The binder covered a surface of a MucR family transcriptional regulator from an unclassified Methylobacterium, made up of helical segments and an adjoining loop. Arginines and lysines were plentiful there, interspersed with tyrosine, threonine and leucine side chains.

Target sequence (possibly one domain of the protein): MPAATLTPAQIQRSISPDALMSFEDGKSYASLKRHLTRLGLTPQAYREKWGLPRDYPMVAQSYSDRCSSTARRHKLGLKPKAPSPTCVSRATADRR

Starting design, an 89-residue helical minibinder: SPRERMEAMIVEEHAQIIDVLANRVDQAMATGEDYREVRRQLRKWLRDARRIVRYLSPGNRAELLELIEYGEGTLRKFEAWIRRFEAAQ

Backbone model:
């Protein structure tokens, strides 16, 4: 049987400010990247497997904000070339 | 328990730091900039995480060990890239 085709509503419900639900195991994560790496999936392969939009986020918004705060507290000092979040994947950073 | 909750907060902070560093690894590989500093930061994170993991309760320990494995894989890929990048300079 092919993997189920997700409806737009199912895709939207998988995204919340605090978590993203993984279609691989039905569990919620603040960031999918590490979870997917453990499963041997790149973000691109995951999106293709489940028919997700190319801009489907890999990081929940509140987690992205917390990562930025944590980087400042721990003085992970790279000289910034421009202001940007330091936690999100490039595909989901809102650099539009 | 209060101790396990404190440990979970510490592990969560380590998770946030490695996620920041993994993103910075990607940025360094894309631009060629700052890779020596990012490598140093990633190595330090691994050293710090390995130091505390033995003191954690079993659930928190398992969680930090998974983060360590992720960091080790990230560093291995990054160091391979660095060798190629420097050879091309």
């Amino acid at each position: 049987m092919p993997a189920a085709t997700l409806t737009p509503a199912q895709i939207q419900r998988s995204i919340s400010p605090d978590a993203l639900m993984s279609f691989e195991d039905g569990k919620s994560y603040a960031s999918l990247k590490r979870h997917l790496t453990r499963l041997g999936l790149t973000p691109q392969a995951y999106r293709e497997k489940w028919g997700l939009p190319r801009d489907y986020p890999m990081v929940a918004q509140s987690y992205s904000d917390r990562c930025s705060s944590t980087a400042r507290r721990h003085k992970l000092g790279l000289k910034p070339k421009a202001p940007s979040p330091t936690c999100v994947s490039r595909a989901t950073a809102d650099r539009r | 328990s209060p101790r396990e909750r404190m440990e979970a907060m510490i592990v969560e902070e380590h998770a946030q730091i490695i996620d920041v560093l993994a993103n910075r690894v990607d940025q360094a590989m894309a631009t060629g900039e700052d890779y020596r500093e990012v490598r140093r930061q990633l190595r330090k994170w691994l050293r710090d995480a390995r130091r505390i993991v033995r003191y954690l309760s079993p659930g928190n320990r398992a969680e930090l060990l998974e983060l360590i494995e992720y960091g080790e894989g990230t560093l291995r890929k990054f160091e391979a890239w660095i060798r190629r990048f420097e050879a091309a300079q």

Every structure and every effect on binding described here was predicted by computation, not measured. Each candidate carried one binder substitution and was compared with the incumbent, the best design up to that point.

## Candidate 1: E12P

E12P left predicted binding about the same. Glu12, in the binder's first helix, only grazed target Tyr63, and proline made no lasting contact. There was apparently little to lose, and the starting design remained the incumbent.

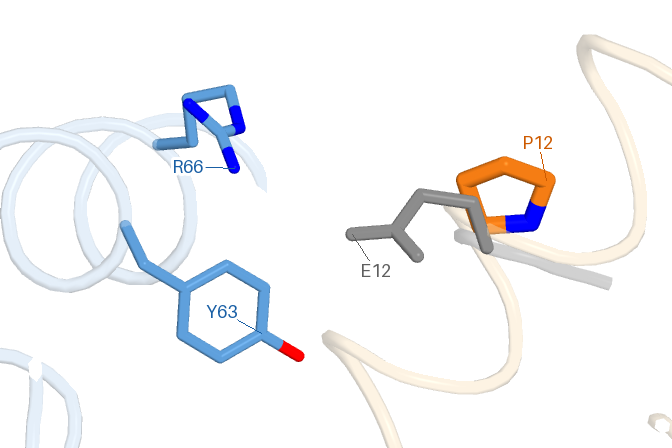
E12P near target Tyr63 and Arg66, with the old side chain gray, the new one orange and target residues blue. These views use one predicted model apiece and draw its polar contacts as dashes; only those that persist from model to model count as bonds in the text.

## Candidate 2: Y70G

With Y70G, the binder was predicted to bind far worse. Tyr70, in its third helix, had rested against target Arg34 and Thr37; the variant had no reliable placement. Glycine removes the ring and tends to destabilize helices, and either effect could have contributed.

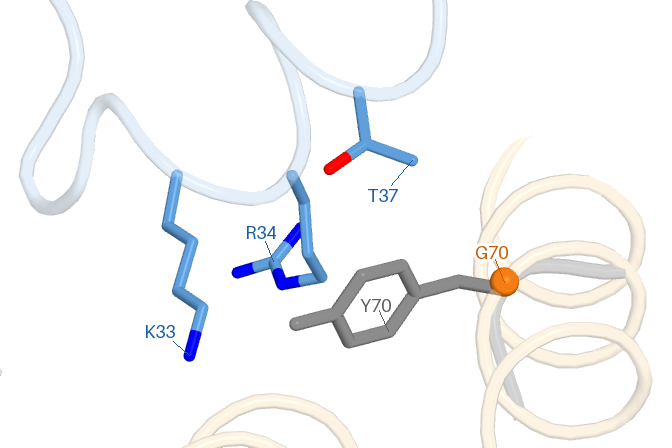
Y70G overlaid on the incumbent's pose, with target Lys33, Arg34 and Thr37.

## Candidate 3: L67K

Predicted binding was far worse after L67K. Leu67, also in the third helix, had packed against target Arg34, whereas the lysine variant could not be positioned with confidence. A positive charge probably made a poor substitute for a compact hydrophobic group beside arginine.

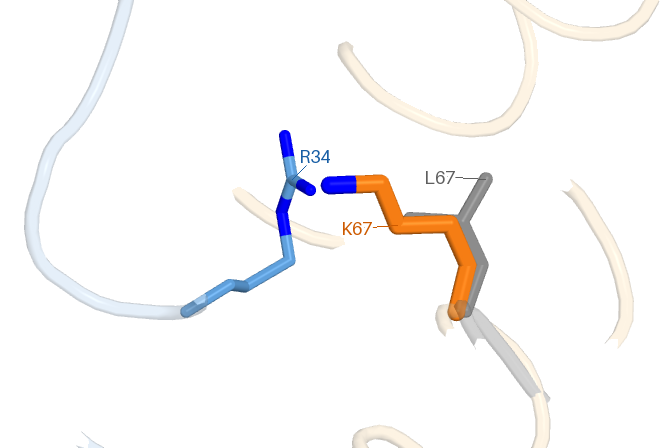
L67K overlaid on the incumbent's pose, with target Arg34.

## Candidate 4: E66W

The E66W candidate was predicted to bind far worse. Glu66 of the third helix had formed a salt bridge with target Arg38. Bulky, neutral tryptophan cannot supply that pairing, which may explain why no dependable complex emerged.

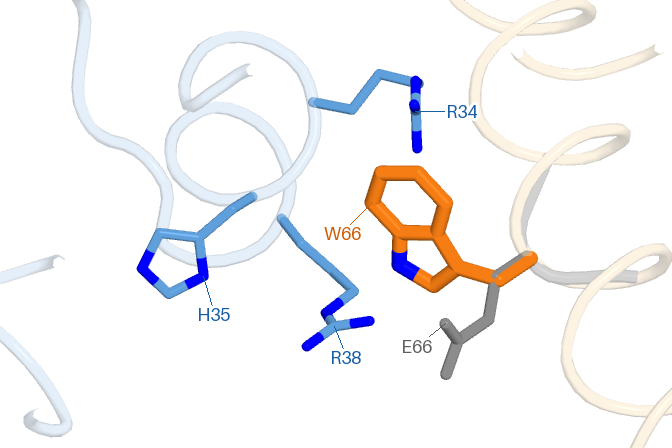
E66W overlaid on the incumbent's pose, with target Arg34, His35 and Arg38.

## Candidate 5: N23R

N23R made predicted binding far worse. From the first helix, Asn23 had hydrogen-bonded to the backbone of target Thr86 and touched Cys87. The variant's position was uncertain, perhaps because a long, positive side chain fitted badly against this basic target.

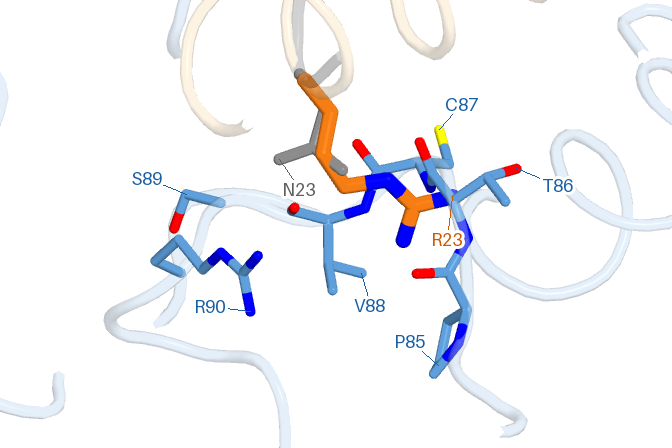
N23R overlaid on the incumbent's pose, with target Thr86, Cys87 and Arg90.

## Candidate 6: Q16E

Q16E was predicted to bind about as well as the incumbent, which stayed. Like Gln16 in the first helix, glutamate packed against target Tyr63, Cys67 and Thr70 and hydrogen-bonded to Thr70. Contact with target Arg66 became a salt bridge, and binder Glu12 gained one to the same arginine, without evident benefit.

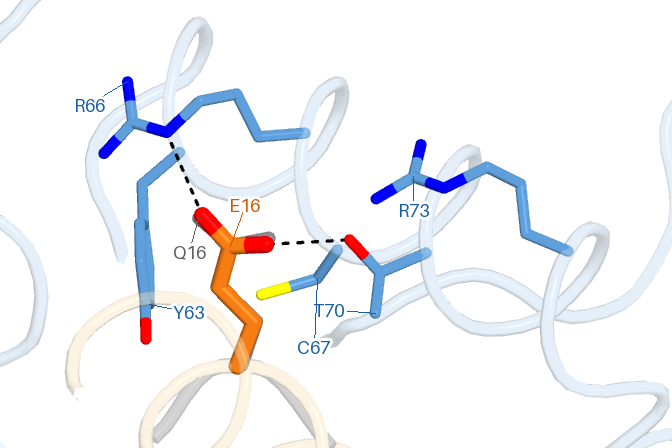
Q16E with target Tyr63, Arg66, Cys67 and Thr70.

## Candidate 7: Q16P

The prediction for Q16P was essentially unchanged, and it was not kept. Proline still packed against target Tyr63, Cys67 and Thr70 but lost the Thr70 hydrogen bond and the Arg66 contact. Binder Glu12 gained a backbone hydrogen bond with target Arg66, and binder Arg24 reached target Gly77. Packing, shared by glutamine, glutamate and proline, seemed to be this position's main contribution.

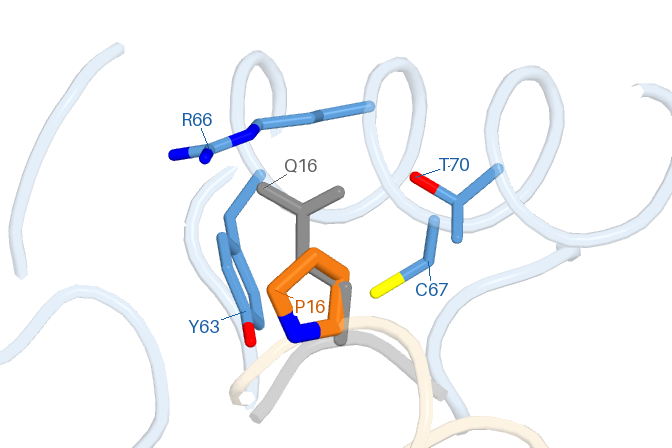
Q16P with target Tyr63, Arg66, Cys67 and Thr70.

## Candidate 8: L67E

L67E was predicted to bind far worse. Although glutamate could in principle pair with target Arg34, which leucine had contacted, no trustworthy arrangement was found. With both charges faring poorly, the position appeared to need leucine's nonpolar surface.

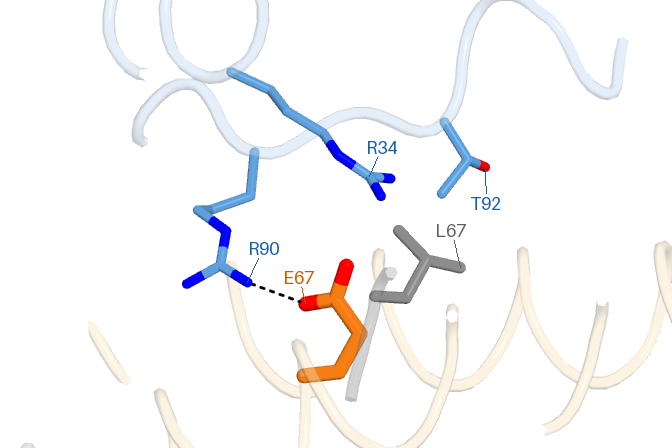
L67E with target Arg34, Arg90 and Thr92.

## Candidate 9: Q41W

With Q41W, the design was predicted to bind better and became the incumbent. Gln41, in the second helix, had packed against Leu76 in the target's loop, and tryptophan kept that partner. Its broad ring plausibly covered the leucine more effectively than a polar amide had.

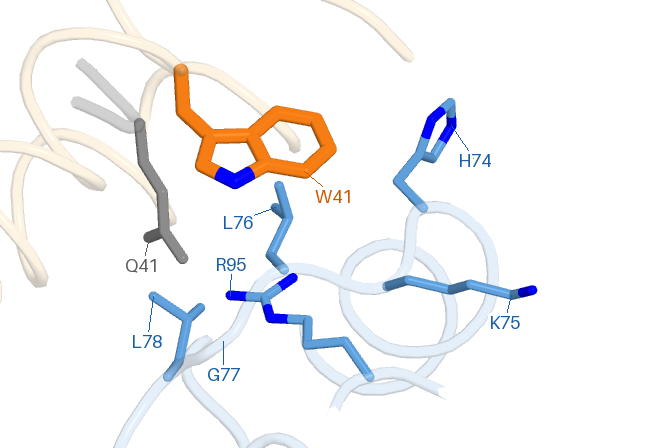
Q41W with target Leu76, Gly77 and Leu78.

## Candidate 10: E13N

Introducing E13N into the Trp41 incumbent gave far worse predicted binding. Glu13, in the first helix, had made a salt bridge with target Arg73 and a hydrogen bond to His74. The variant lacked a credible binding position, suggesting that shorter, uncharged asparagine could not sustain these links.

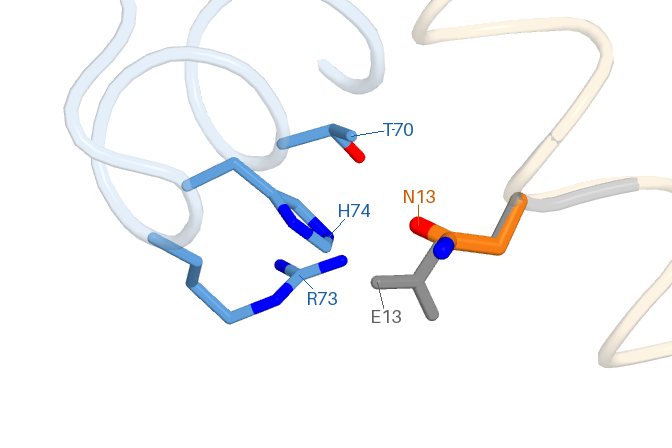
E13N overlaid on the incumbent's pose, with target Thr70, Arg73 and His74.

## Candidate 11: D19N

The D19N variant was predicted to bind far worse. Asp19 of the first helix had lain against target Arg34 and Tyr63, forming a salt bridge with the former and a hydrogen bond with the latter. Asparagine is nearly the same size, yet left the complex poorly defined, pointing to a need for the charge.

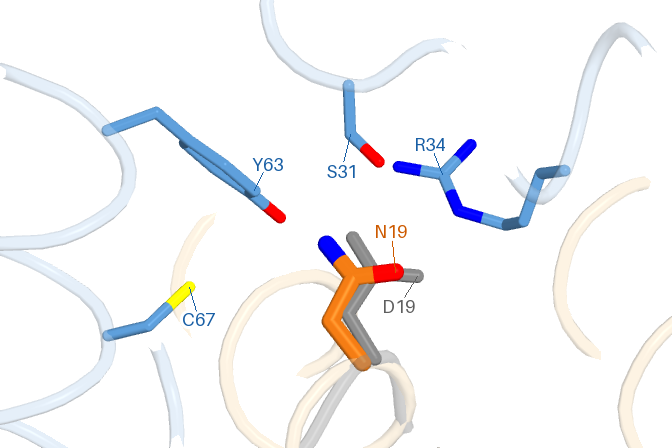
D19N overlaid on the incumbent's pose, with target Ser31, Arg34 and Tyr63.

## Candidate 12: R24P

Far worse binding was predicted for R24P. In the incumbent, first-helix Arg24 hydrogen-bonded to the backbone of target Gly77 and lay against Leu78. Proline held no persistent contact, presumably lacking the reach and hydrogen-bond donors, and may also have strained the helix.

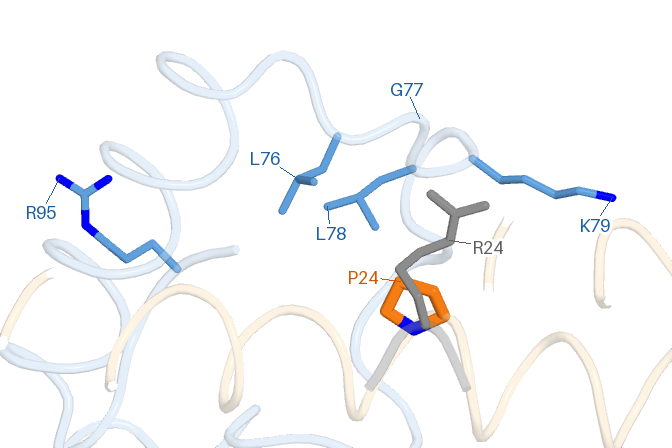
R24P with target Leu76, Gly77 and Leu78.

## Candidate 13: D19E

D19E was predicted to bind worse. Glutamate gave up aspartate's contacts with target Arg34 and Tyr63, instead hydrogen-bonding to Ser31 and touching Cys67, while binder Glu12 gained a hydrogen bond to target Tyr63. Taken with D19N, this suggested that both charge and length mattered.

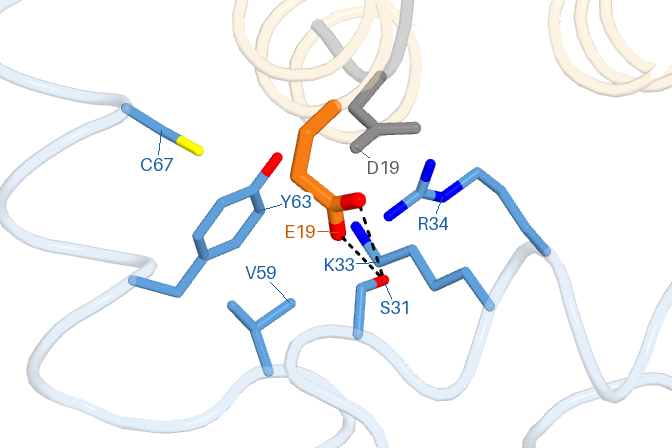
D19E with target Ser31, Arg34, Tyr63 and Cys67.

## Candidate 14: L67F

After L67F, the design was predicted to bind far worse. Phenylalanine still packed against target Arg34. Elsewhere, binder Glu12 gained a salt bridge with target Arg66, and binder Leu21 lost contact with target Leu76. These changes hardly explain so large a drop, but the lysine, glutamate and phenylalanine results together implied that leucine's shape mattered alongside its hydrophobicity.

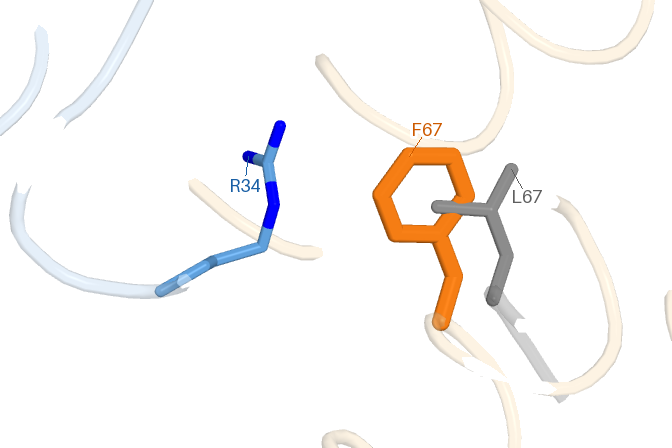
L67F with target Arg34.

## Candidate 15: V20I

V20I lowered predicted binding. Val20, in the first helix, had nestled among target Cys67, Ala71, Leu76 and Cys87. Isoleucine exchanged Cys87 for Thr70, and binder Leu21 lost its contact with target Leu76. Even an extra methyl group may have crowded the site.

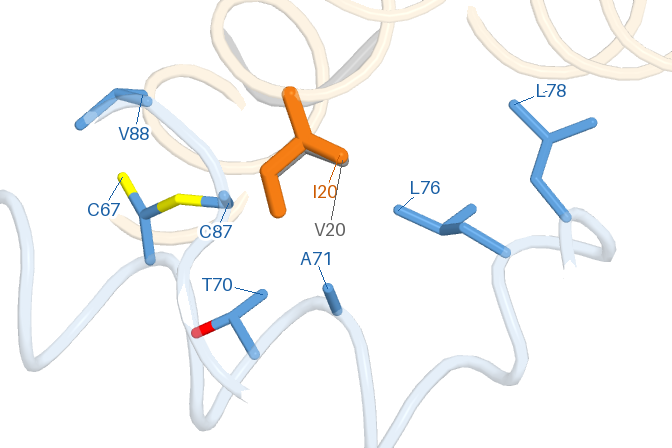
V20I with target Cys67, Thr70, Ala71, Leu76 and Cys87.

## Candidate 16: D34Q

The D34Q candidate was predicted to bind better and took over as incumbent, retaining Trp41. Asp34, in a binder loop, had formed a salt bridge with target Lys79. Glutamine instead packed against Leu78 and Lys79 and hydrogen-bonded to the Lys79 backbone, while binder Gln27 gained contact with target Leu78. A closer fit to the target's loop apparently outweighed the lost charge pair.

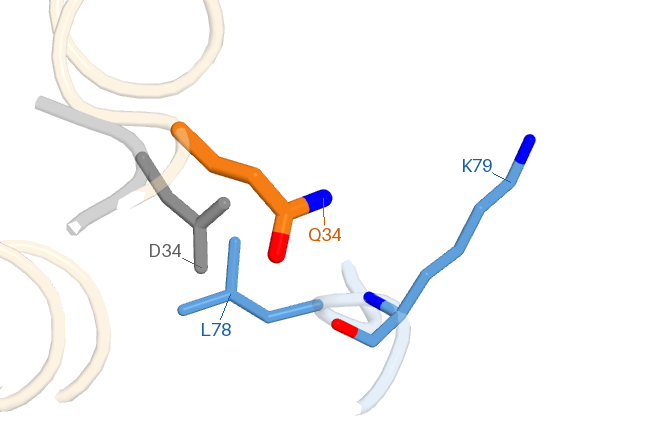
D34Q with target Leu78 and Lys79.

## Candidate 17: V20Y

Against the Gln34 incumbent, V20Y was predicted to bind worse. Tyrosine kept valine's contacts with target Cys67, Ala71 and Leu76 and added Ser68, but the binder shifted. Binder Ile17 and Trp41 gained contacts with target Thr70 and Gly77, respectively. However, binder Arg24 lost its hydrogen bond to the target Leu76 backbone, and both it and binder Gln27 left target Leu78. As with isoleucine, added bulk was the likely problem.

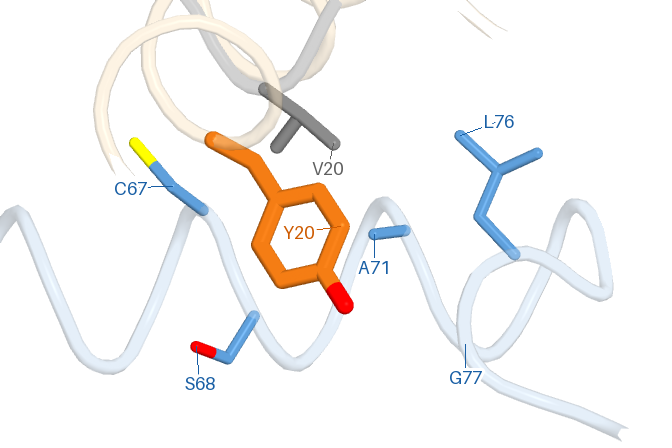
V20Y with target Cys67, Ser68, Ala71 and Leu76.

## Candidate 18: Y70E

Y70E yielded far worse predicted binding. Tyrosine's packing against target Arg34 and Thr37 gave way to a salt bridge with Arg34, and the binder sat in a different orientation. Together with Y70G, this suggested that the ring helped seat the binder in a way a charge pair could not.

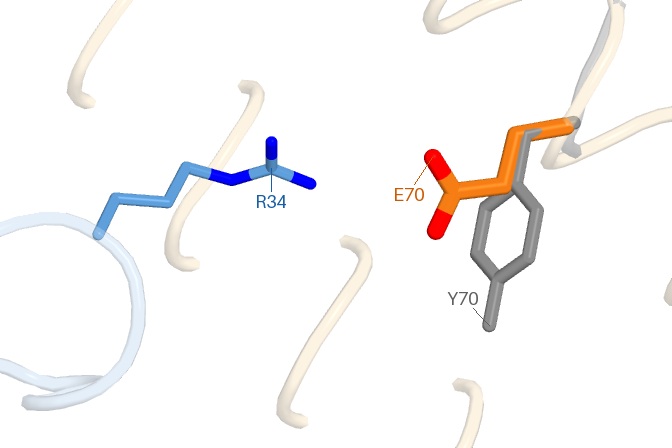
Y70E with target Arg34, the incumbent overlaid on the candidate's pose.

## What the predictions favored

The best design overall was candidate 16, carrying Q41W and D34Q. It had a confidently modelled interface and was predicted to bind far better than the starting design.

Final design: SPRERMEAMIVEEHAQIIDVLANRVDQAMATGEQYREVRRWLRKWLRDARRIVRYLSPGNRAELLELIEYGEGTLRKFEAWIRRFEAAQ

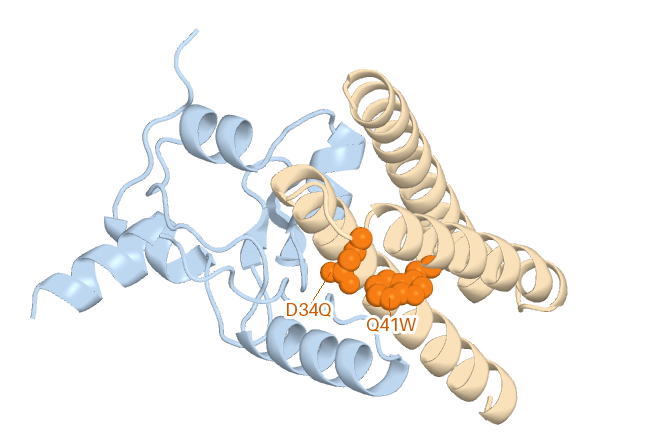
The final complex, with the target pale blue, the binder pale orange and the side chains changed by Q41W and D34Q as orange spheres.

The predictions favored acidic binder residues at specific sites: Glu13 facing target Arg73 and His74, the short Asp19 facing target Arg34 and Tyr63, and Glu66 facing target Arg38. Binder Leu67 and the aromatic Tyr70 supplied packing around target Arg34, while the small, hydrophobic Val20 suited target Cys67, Ala71 and Leu76. Along the target's loop from Leu76 to Lys79, the preferred binder residues were the broad Trp41, together with Arg24 and Gln34, which combined packing with hydrogen bonds to the backbone.

Binder positions 12 and 16 tolerated the substitutions tried. The predictions argued against neutralizing the acids at 13, 19 and 66, lengthening Asp19, enlarging Val20, replacing Leu67 or Tyr70, and placing arginine at 23 or proline at 24. Despite the target's positive charge, added salt bridges brought no predicted gain, and both improvements came from neutral side chains against its loop.